# Tuning a two-helix minibinder against a sugar phosphotransferase protein

The starting design is a 64-residue minibinder that lays two helices against its target, EIIA 2 of the phosphoenolpyruvate-dependent sugar phosphotransferase system from Leptotrichiaceae.

Target sequence, possibly a single domain: MKNFINENNIILNLETEDKREIINKMTETISEEKLLNKEKFIEDVFKREEMENTVVGFKVAIPHGKSEFINSPQIVFAKLKEEIFWGDPDEKVKYIFLLGVPAASAGEHIKILMNLSKKILDEKFREKLEMTDDKGELLKIITE

Starting binder: MTLAERKAEMARLERALRAFLEQQQGIISADGSASAGERERRKAYVETVRERLRDLFRRFLDLN

Modelled complex:
């Protein structure tokens, strides 16, 4: 996890309710050295999202893309200012984890998704996300 | 990854999720401050979360 996110990939108090704008702003934190084509990476994320929304539960969504337009794995985290709907009619989200992985080796990166899932299932992790509004502390919480 | 490797990895992930589900359901069952109806709703919710994660892993591994 430490190798896939830094403080620049953490957005706090994001105020938009538009899923495309949120994914766009989160993708903008990914270094241009990793991101071979921003718009095509975003479309790969939406191709997956449109199959079935990525609401997990506990106010969390995990939009993700297996893309030839990213050359190494990347996690981006956003804590929204307000809860919004993310495609599930009954649940809102506040915590968005965007995951990008290279398409050619995507299966080898399933452990990133598993580790993130374990954290989301952990009530103590969720409590820390709610209570913390500092990028440096959030980075420690996400990568511990 | 071959198809066989993806299926084996999926089986490992499903066992791990089941273990977390059982742990969460145990915690919910022991919560004496909640009504029986509230405990049942919470257990159903945790199962819903497990199902969503299972489907997310299957799609990520290109398994039906």
């Amino acid at each position: 996890m430490k190798n896939f996110i830094n403080e620049n990939n953490i957005i706090l108090n994001l105020e938009t309710e538009d899923k495309r704008e949120i994914i766009n702003k989160m993708t903008e934190t990914i270094s241009e050295e990793k991101l071979l084509n921003k718009e095509k990476f975003i479309e790969d994320v939406f191709k997956r999202e449109e199959m079935e929304n990525t609401v997990v539960g506990f106010k969390v969504a995990i939009p993700h893309g297996k893309s030839e337009f990213i050359n190494s794995p990347q996690i981006v985290f956003a804590k929204l200012k307000e809860e919004i709907f993310w495609g599930d009619p009954d649940e809102k989200v506040k915590y968005i984890f965007l995951l990008g992985v290279p398409a050619a080796s995507a299966g080898e990166h399933i452990k990133i998704l598993m580790n993130l899932s374990k954290k989301i299932l952990d009530e103590k992790f969720r409590e820390k996300l709610e209570m913390t509004d500092d990028k440096g502390e959030l980075l420690k919480i996400i990568t511990e | 990854m071959t198809l066989a490797e993806r299926k084996a990895e999926m089986a490992r992930l499903e066992r791990a999720l089941r273990a977390f589900l059982e742990q969460q359901q145990g915690i919910i069952s022991a919560d004496g401050s909640a009504s029986a109806g509230e405990r049942e709703r919470r257990k159903a919710y945790v199962e819903t979360v497990r199902e969503r994660l299972r489907d997310l892993f299957r799609r990520f591994l290109d398994l039906n």

The binder's second helix makes most of the contacts, running from Tyr45 on a target loop to Phe60 beside the target's strands. Its first helix rests Leu13 and Phe20 on the target's helical stretch from Ile110 to Leu121. All structures and outcomes here come from computer prediction, not measurement.

## 1. Is binding lower or higher after F60Q?

Neither: predicted binding is essentially the same. Glutamine gives up the ring's packing on target Val101 and Ala106 but hydrogen-bonds to His64 and His109, which may compensate.

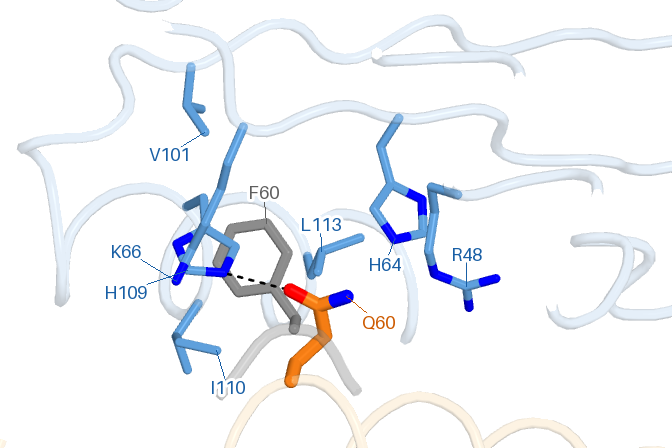
F60Q beside target His64 and His109, with the old side chain gray, the new one orange and target residues blue. Each close-up shows one of several predicted models, with close polar atoms joined by dashes; the discussion ignores those that don't recur across predictions.

## 2. Do L13R and F20K make the binder bind better?

No, it is predicted to bind far worse. Leucine covered target Ile110 and Met114, and phenylalanine Lys118 and Leu121. Neither replacement finds a stable contact, and the binder shifts, probably because positive charges suit this largely oily surface poorly.

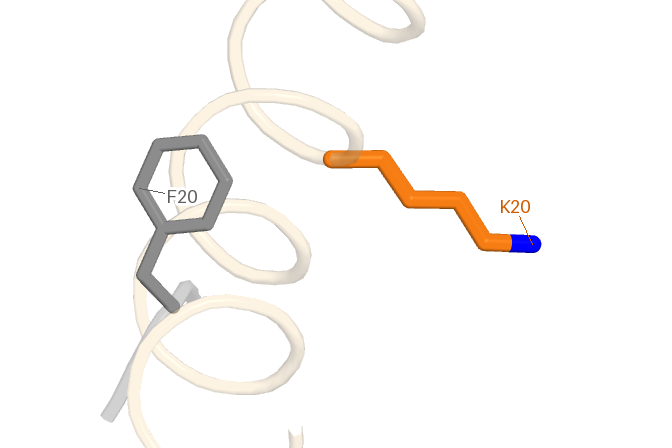
F20K, with the old binder laid onto the new pose.

## 3. Could V49D give the binder a tighter hold?

No, the modelled hold is far looser. Valine sits against target Val56 and Phe58, whereas the aspartate variant cannot be placed reliably. Burying a charge among nonpolar groups is the likely problem.

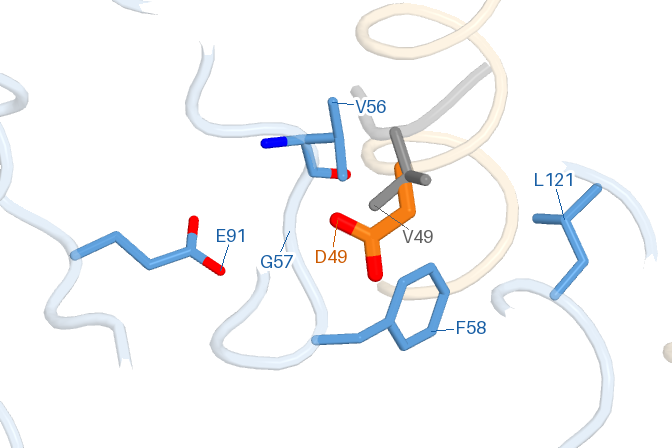
V49D with target Val56, Gly57 and Phe58.

## 4. Can L13F go in without costing binding?

Yes, binding is expected to improve, and this becomes the running best. The ring keeps target Met114 and trades Ile110 for Ser117. Binder Leu17, Gln24 and Val49 also gain contacts, so the benefit may be spread out.

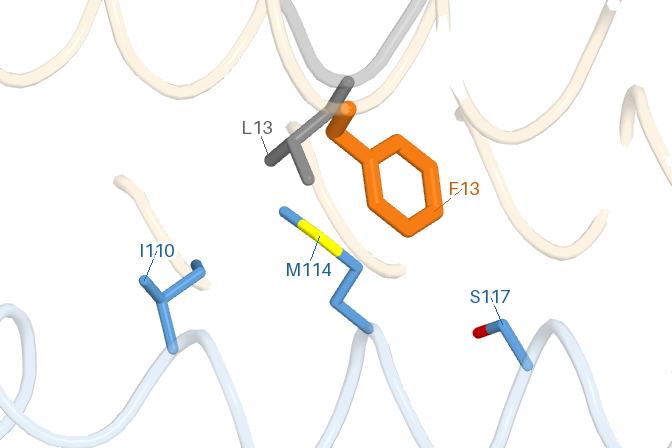
L13F with target Ile110, Met114 and Ser117.

## 5. Does the variant with Y45M and L56W outperform the running best?

No, it is predicted to underperform. Tryptophan keeps leucine's packing and adds a hydrogen bond to target His64. Methionine still touches target Phe58 but loses tyrosine's hydrogen bonds to that backbone and to Glu91, a plausible cost, though neither substitution is tested alone.

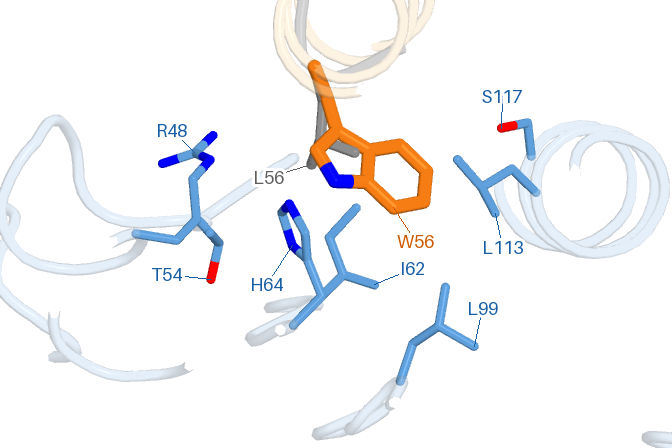
L56W with target Ile62, His64 and Leu113.

## 6. Would R50F and F57L make binding worse or better?

Better, by prediction, and both join L13F in the running best. Arginine only grazed target Leu121, while phenylalanine settles against it, a natural nonpolar pairing. Binder Leu57 keeps the old ring's contacts with target Ile110, Leu113 and Met114. The credit belongs to the pair.

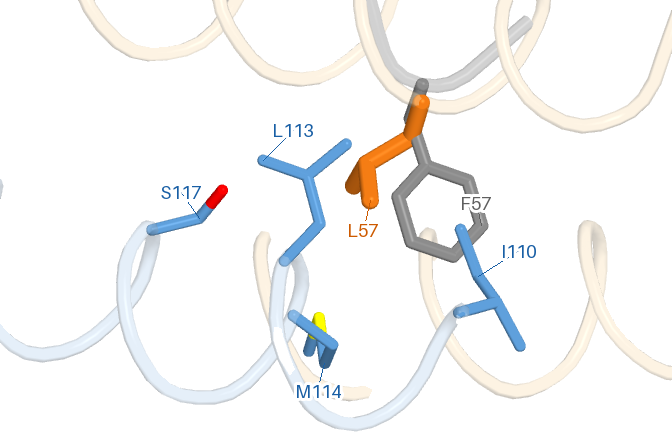
F57L with target Ile110, Leu113 and Met114.

## 7. Does binding fall or rise with R42G and V49D?

Predicted binding falls steeply, and no dependable arrangement emerges. Binder Arg42 only brushed target Glu123, while Val49 nestled among target Val56, Gly57, Phe58 and Leu121. Glycine may weaken the helix, but V49D was already very damaging alone.

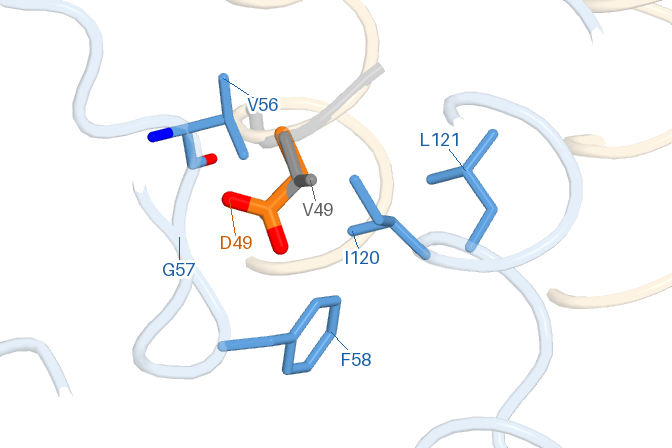
V49D near target Val56, Phe58 and Leu121, with the variant laid onto the earlier design's pose.

## 8. Do L17T and Y45F improve binding?

No, computed binding is far worse. Leucine lay across target Met114, Ser117, Lys118 and Leu121, a patch the smaller, polar threonine hardly reaches. Phenylalanine stays on target Phe58 but, lacking a hydroxyl, loses tyrosine's hydrogen bonds. Either loss could matter.

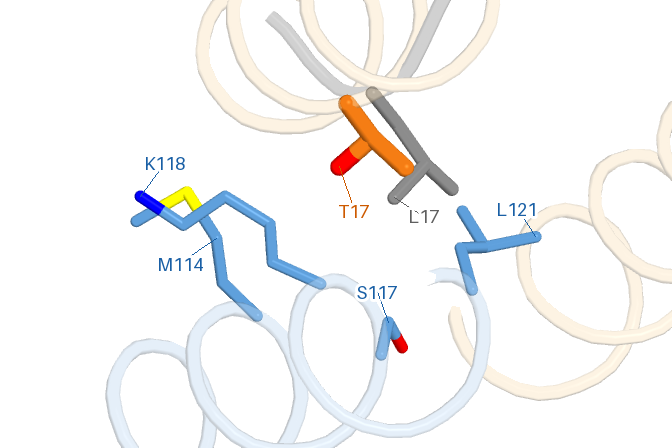
L17T with target Met114, Ser117, Lys118 and Leu121.

## 9. Could R59E tighten the binder's hold?

No, the predicted hold stays similar. Arginine pairs with target Glu52 while sitting near the like-charged Arg48. Glutamate pairs with Arg48 instead, apparently an even exchange of salt bridges.

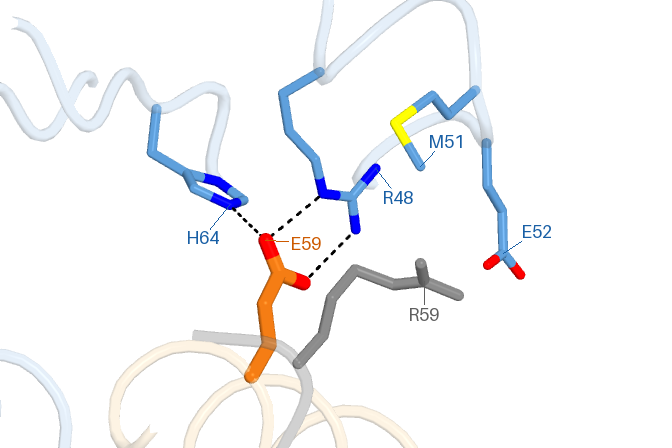
R59E with target Arg48, Glu52 and His64.

## 10. Can the binder take R59M without losing binding?

Yes, binding is expected to hold steady. Methionine rests on target Arg48 and Met51, shedding both the Glu52 salt bridge and the repulsion from Arg48. Those effects may cancel.

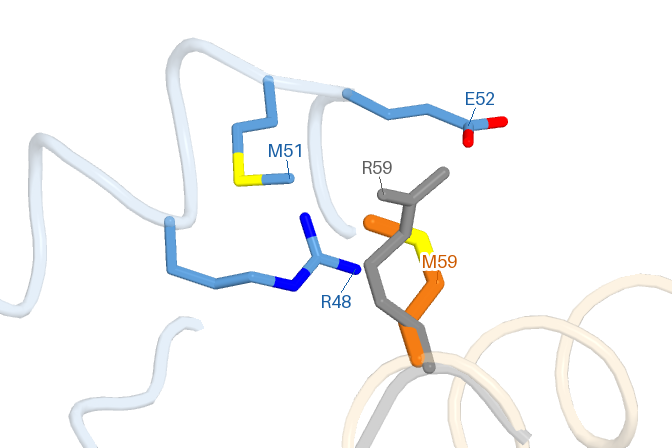
R59M with target Arg48, Met51 and Glu52.

## 11. Does the variant with F13L and F60H beat the running best?

No, they are predicted to perform alike. Leucine keeps target Ile110 and Met114 but leaves Lys111. Histidine covers less than phenylalanine, yet retains target Lys66, Ile110 and Leu113, which may suffice.

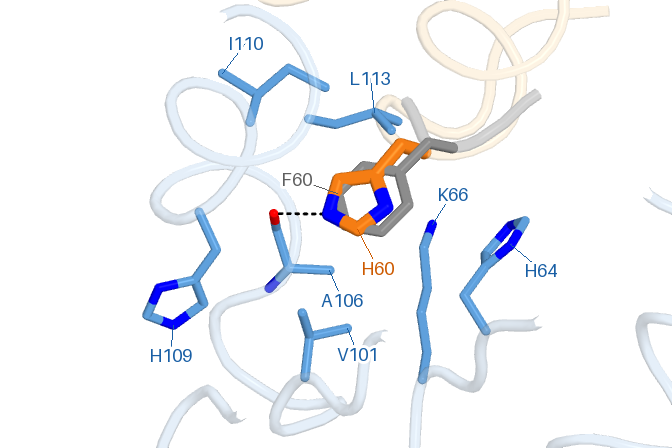
F60H with target Lys66, Ile110 and Leu113.

## 12. Would M1V and R52P weaken binding or strengthen it?

They weaken modelled binding greatly. The binder's first residue moves from target Gly107 to Ala106. Proline keeps arginine's contact with target Val56 but loses its salt bridge to Glu91. Since proline also disrupts helices, R52P is the likelier cause, though it is not isolated.

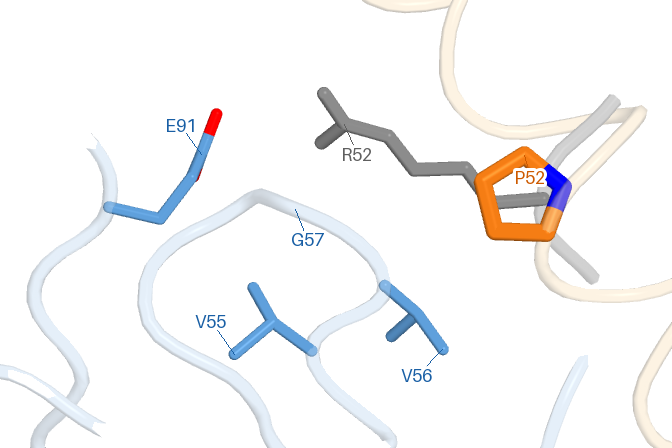
R52P with target Val56 and Glu91.

## 13. Is binding lower or higher after V46M and F60Y?

Neither, according to the prediction. Methionine keeps target Phe58 and reaches Leu121, while tyrosine adds a hydrogen bond to the target's Ala106 backbone. Binder Phe50 and Leu53 lose some packing, perhaps offsetting those gains.

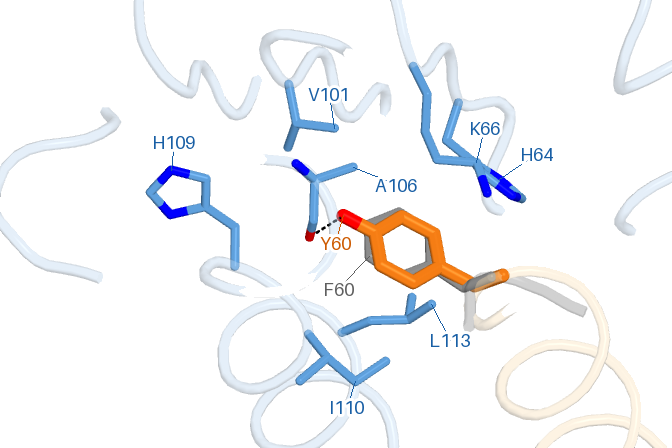
F60Y with target Lys66, Val101 and Ala106.

## 14. Do F13L and F20V help the binder bind?

Yes, predicted binding goes up, and this becomes the running best, with position 13 back at leucine. The smaller side chains release target Lys111 and Asp122 but keep Ile110, Met114, Lys118 and Leu121, while binder Gln24 picks up target Asp122. These contacts don't clearly explain the gain, and neither substitution can claim it alone.

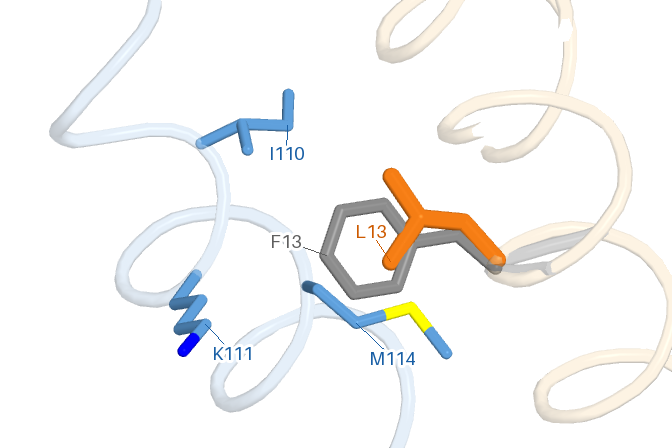
F13L with target Ile110, Lys111 and Met114.

## 15. Could R59E and F60H give a firmer grip?

No, the computed grip is much the same. Glutamate again switches the salt bridge from target Glu52 to Arg48. Histidine loses much of phenylalanine's packing but hydrogen-bonds to target His64, possibly making up the difference.

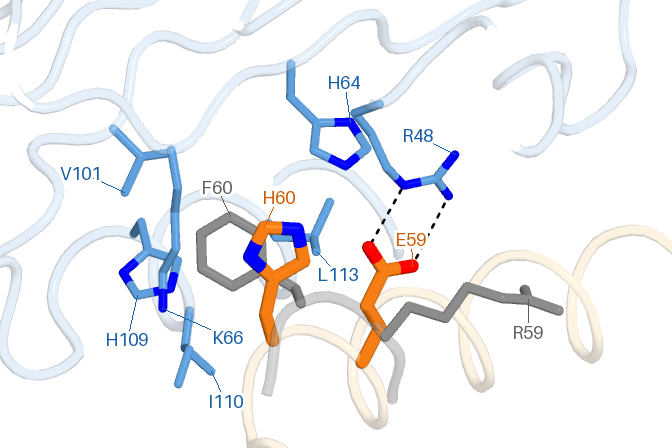
R59E and F60H with target Arg48, His64, His109 and Leu113.

## 16. Can F60N be made without sacrificing binding?

Yes, predicted binding stays level. Asparagine hydrogen-bonds with target His64 and His109 and still touches Leu113. As with glutamine, polar contacts seem able to stand in for the ring.

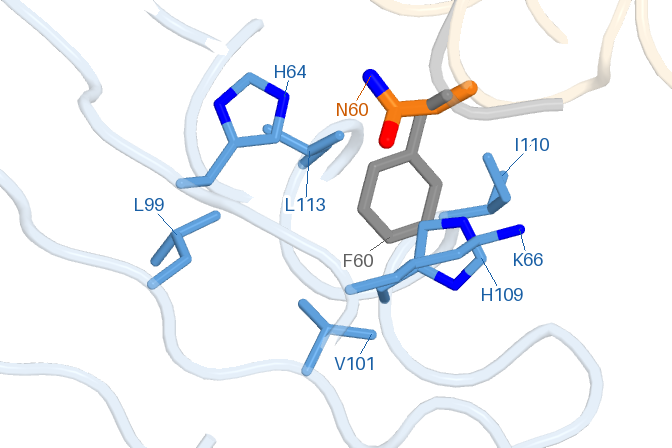
F60N with target His64, His109 and Leu113.

## 17. Does the variant with L21M and L56M outdo the running best?

No, their modelled binding is alike. Binder position 21 only skims target Leu121 either way. Binder Met56 adds target Val56 and Ile62 to leucine's contacts, but packing lost elsewhere along the second helix may balance that.

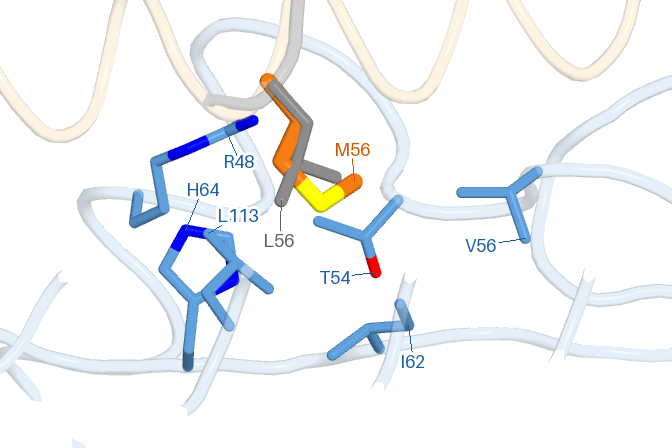
L56M with target Val56, Ile62, His64 and Leu113.

## 18. Would L17I and D62Q make binding worse or better?

Neither is predicted. Isoleucine only brushes the target patch from Met114 to Leu121 that leucine covered, and glutamine loses aspartate's salt bridge to target Lys66. Renewed contact between binder Tyr45 and target Glu91 may compensate.

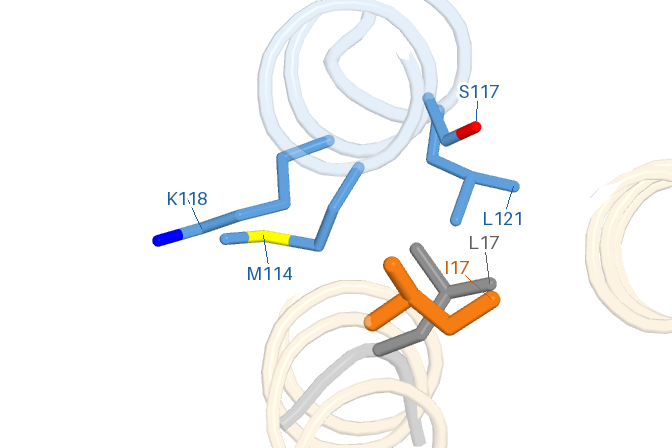
L17I with target Met114, Ser117, Lys118 and Leu121.

## What this target wants from a binder

The best design overall is variant 14, predicted to bind far better than the start, with a confidently modelled interface. It carries F20V, R50F and F57L.

Final binder: MTLAERKAEMARLERALRAVLEQQQGIISADGSASAGERERRKAYVETVFERLRDLLRRFLDLN

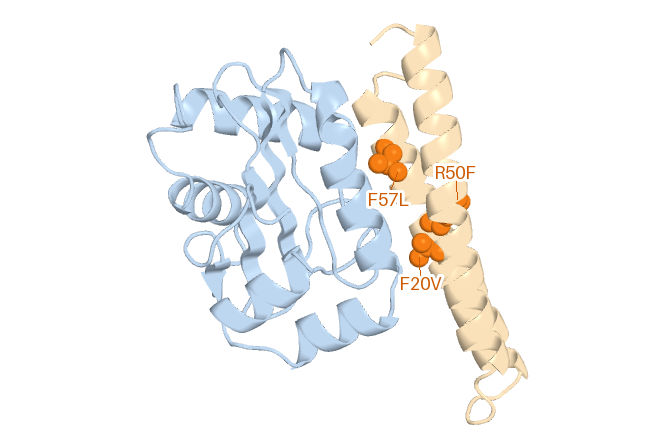
The final complex, with the target pale blue, the binder pale orange and side chains that differ from the start as orange spheres.

The predictions favor a nonpolar binder face covering the target's Val56 to Phe58 loop and its helical stretch from Ile110 to Leu121. Binder Val49, Phe50, Leu53 and Leu57 supply this from the second helix, and Leu13, Leu17 and Val20 from the first. Bigger is not consistently better: position 13 accepts leucine or phenylalanine, and the best design drops the rings at 20 and 57.

Beside that core, they favor keeping binder Tyr45, which hydrogen-bonds to the target's Phe58 backbone, and binder Arg52, which pairs with target Glu91, although the evidence comes from double substitutions. Binder positions 59 and 60 are more forgiving. The first takes either charge or methionine, and the second takes aromatic or neutral polar side chains.

The clearest thing to avoid is aspartate at binder position 49. Double substitutions also argue against positive charges at 13 and 20, proline at 52, and threonine at 17 combined with loss of the Tyr45 hydroxyl.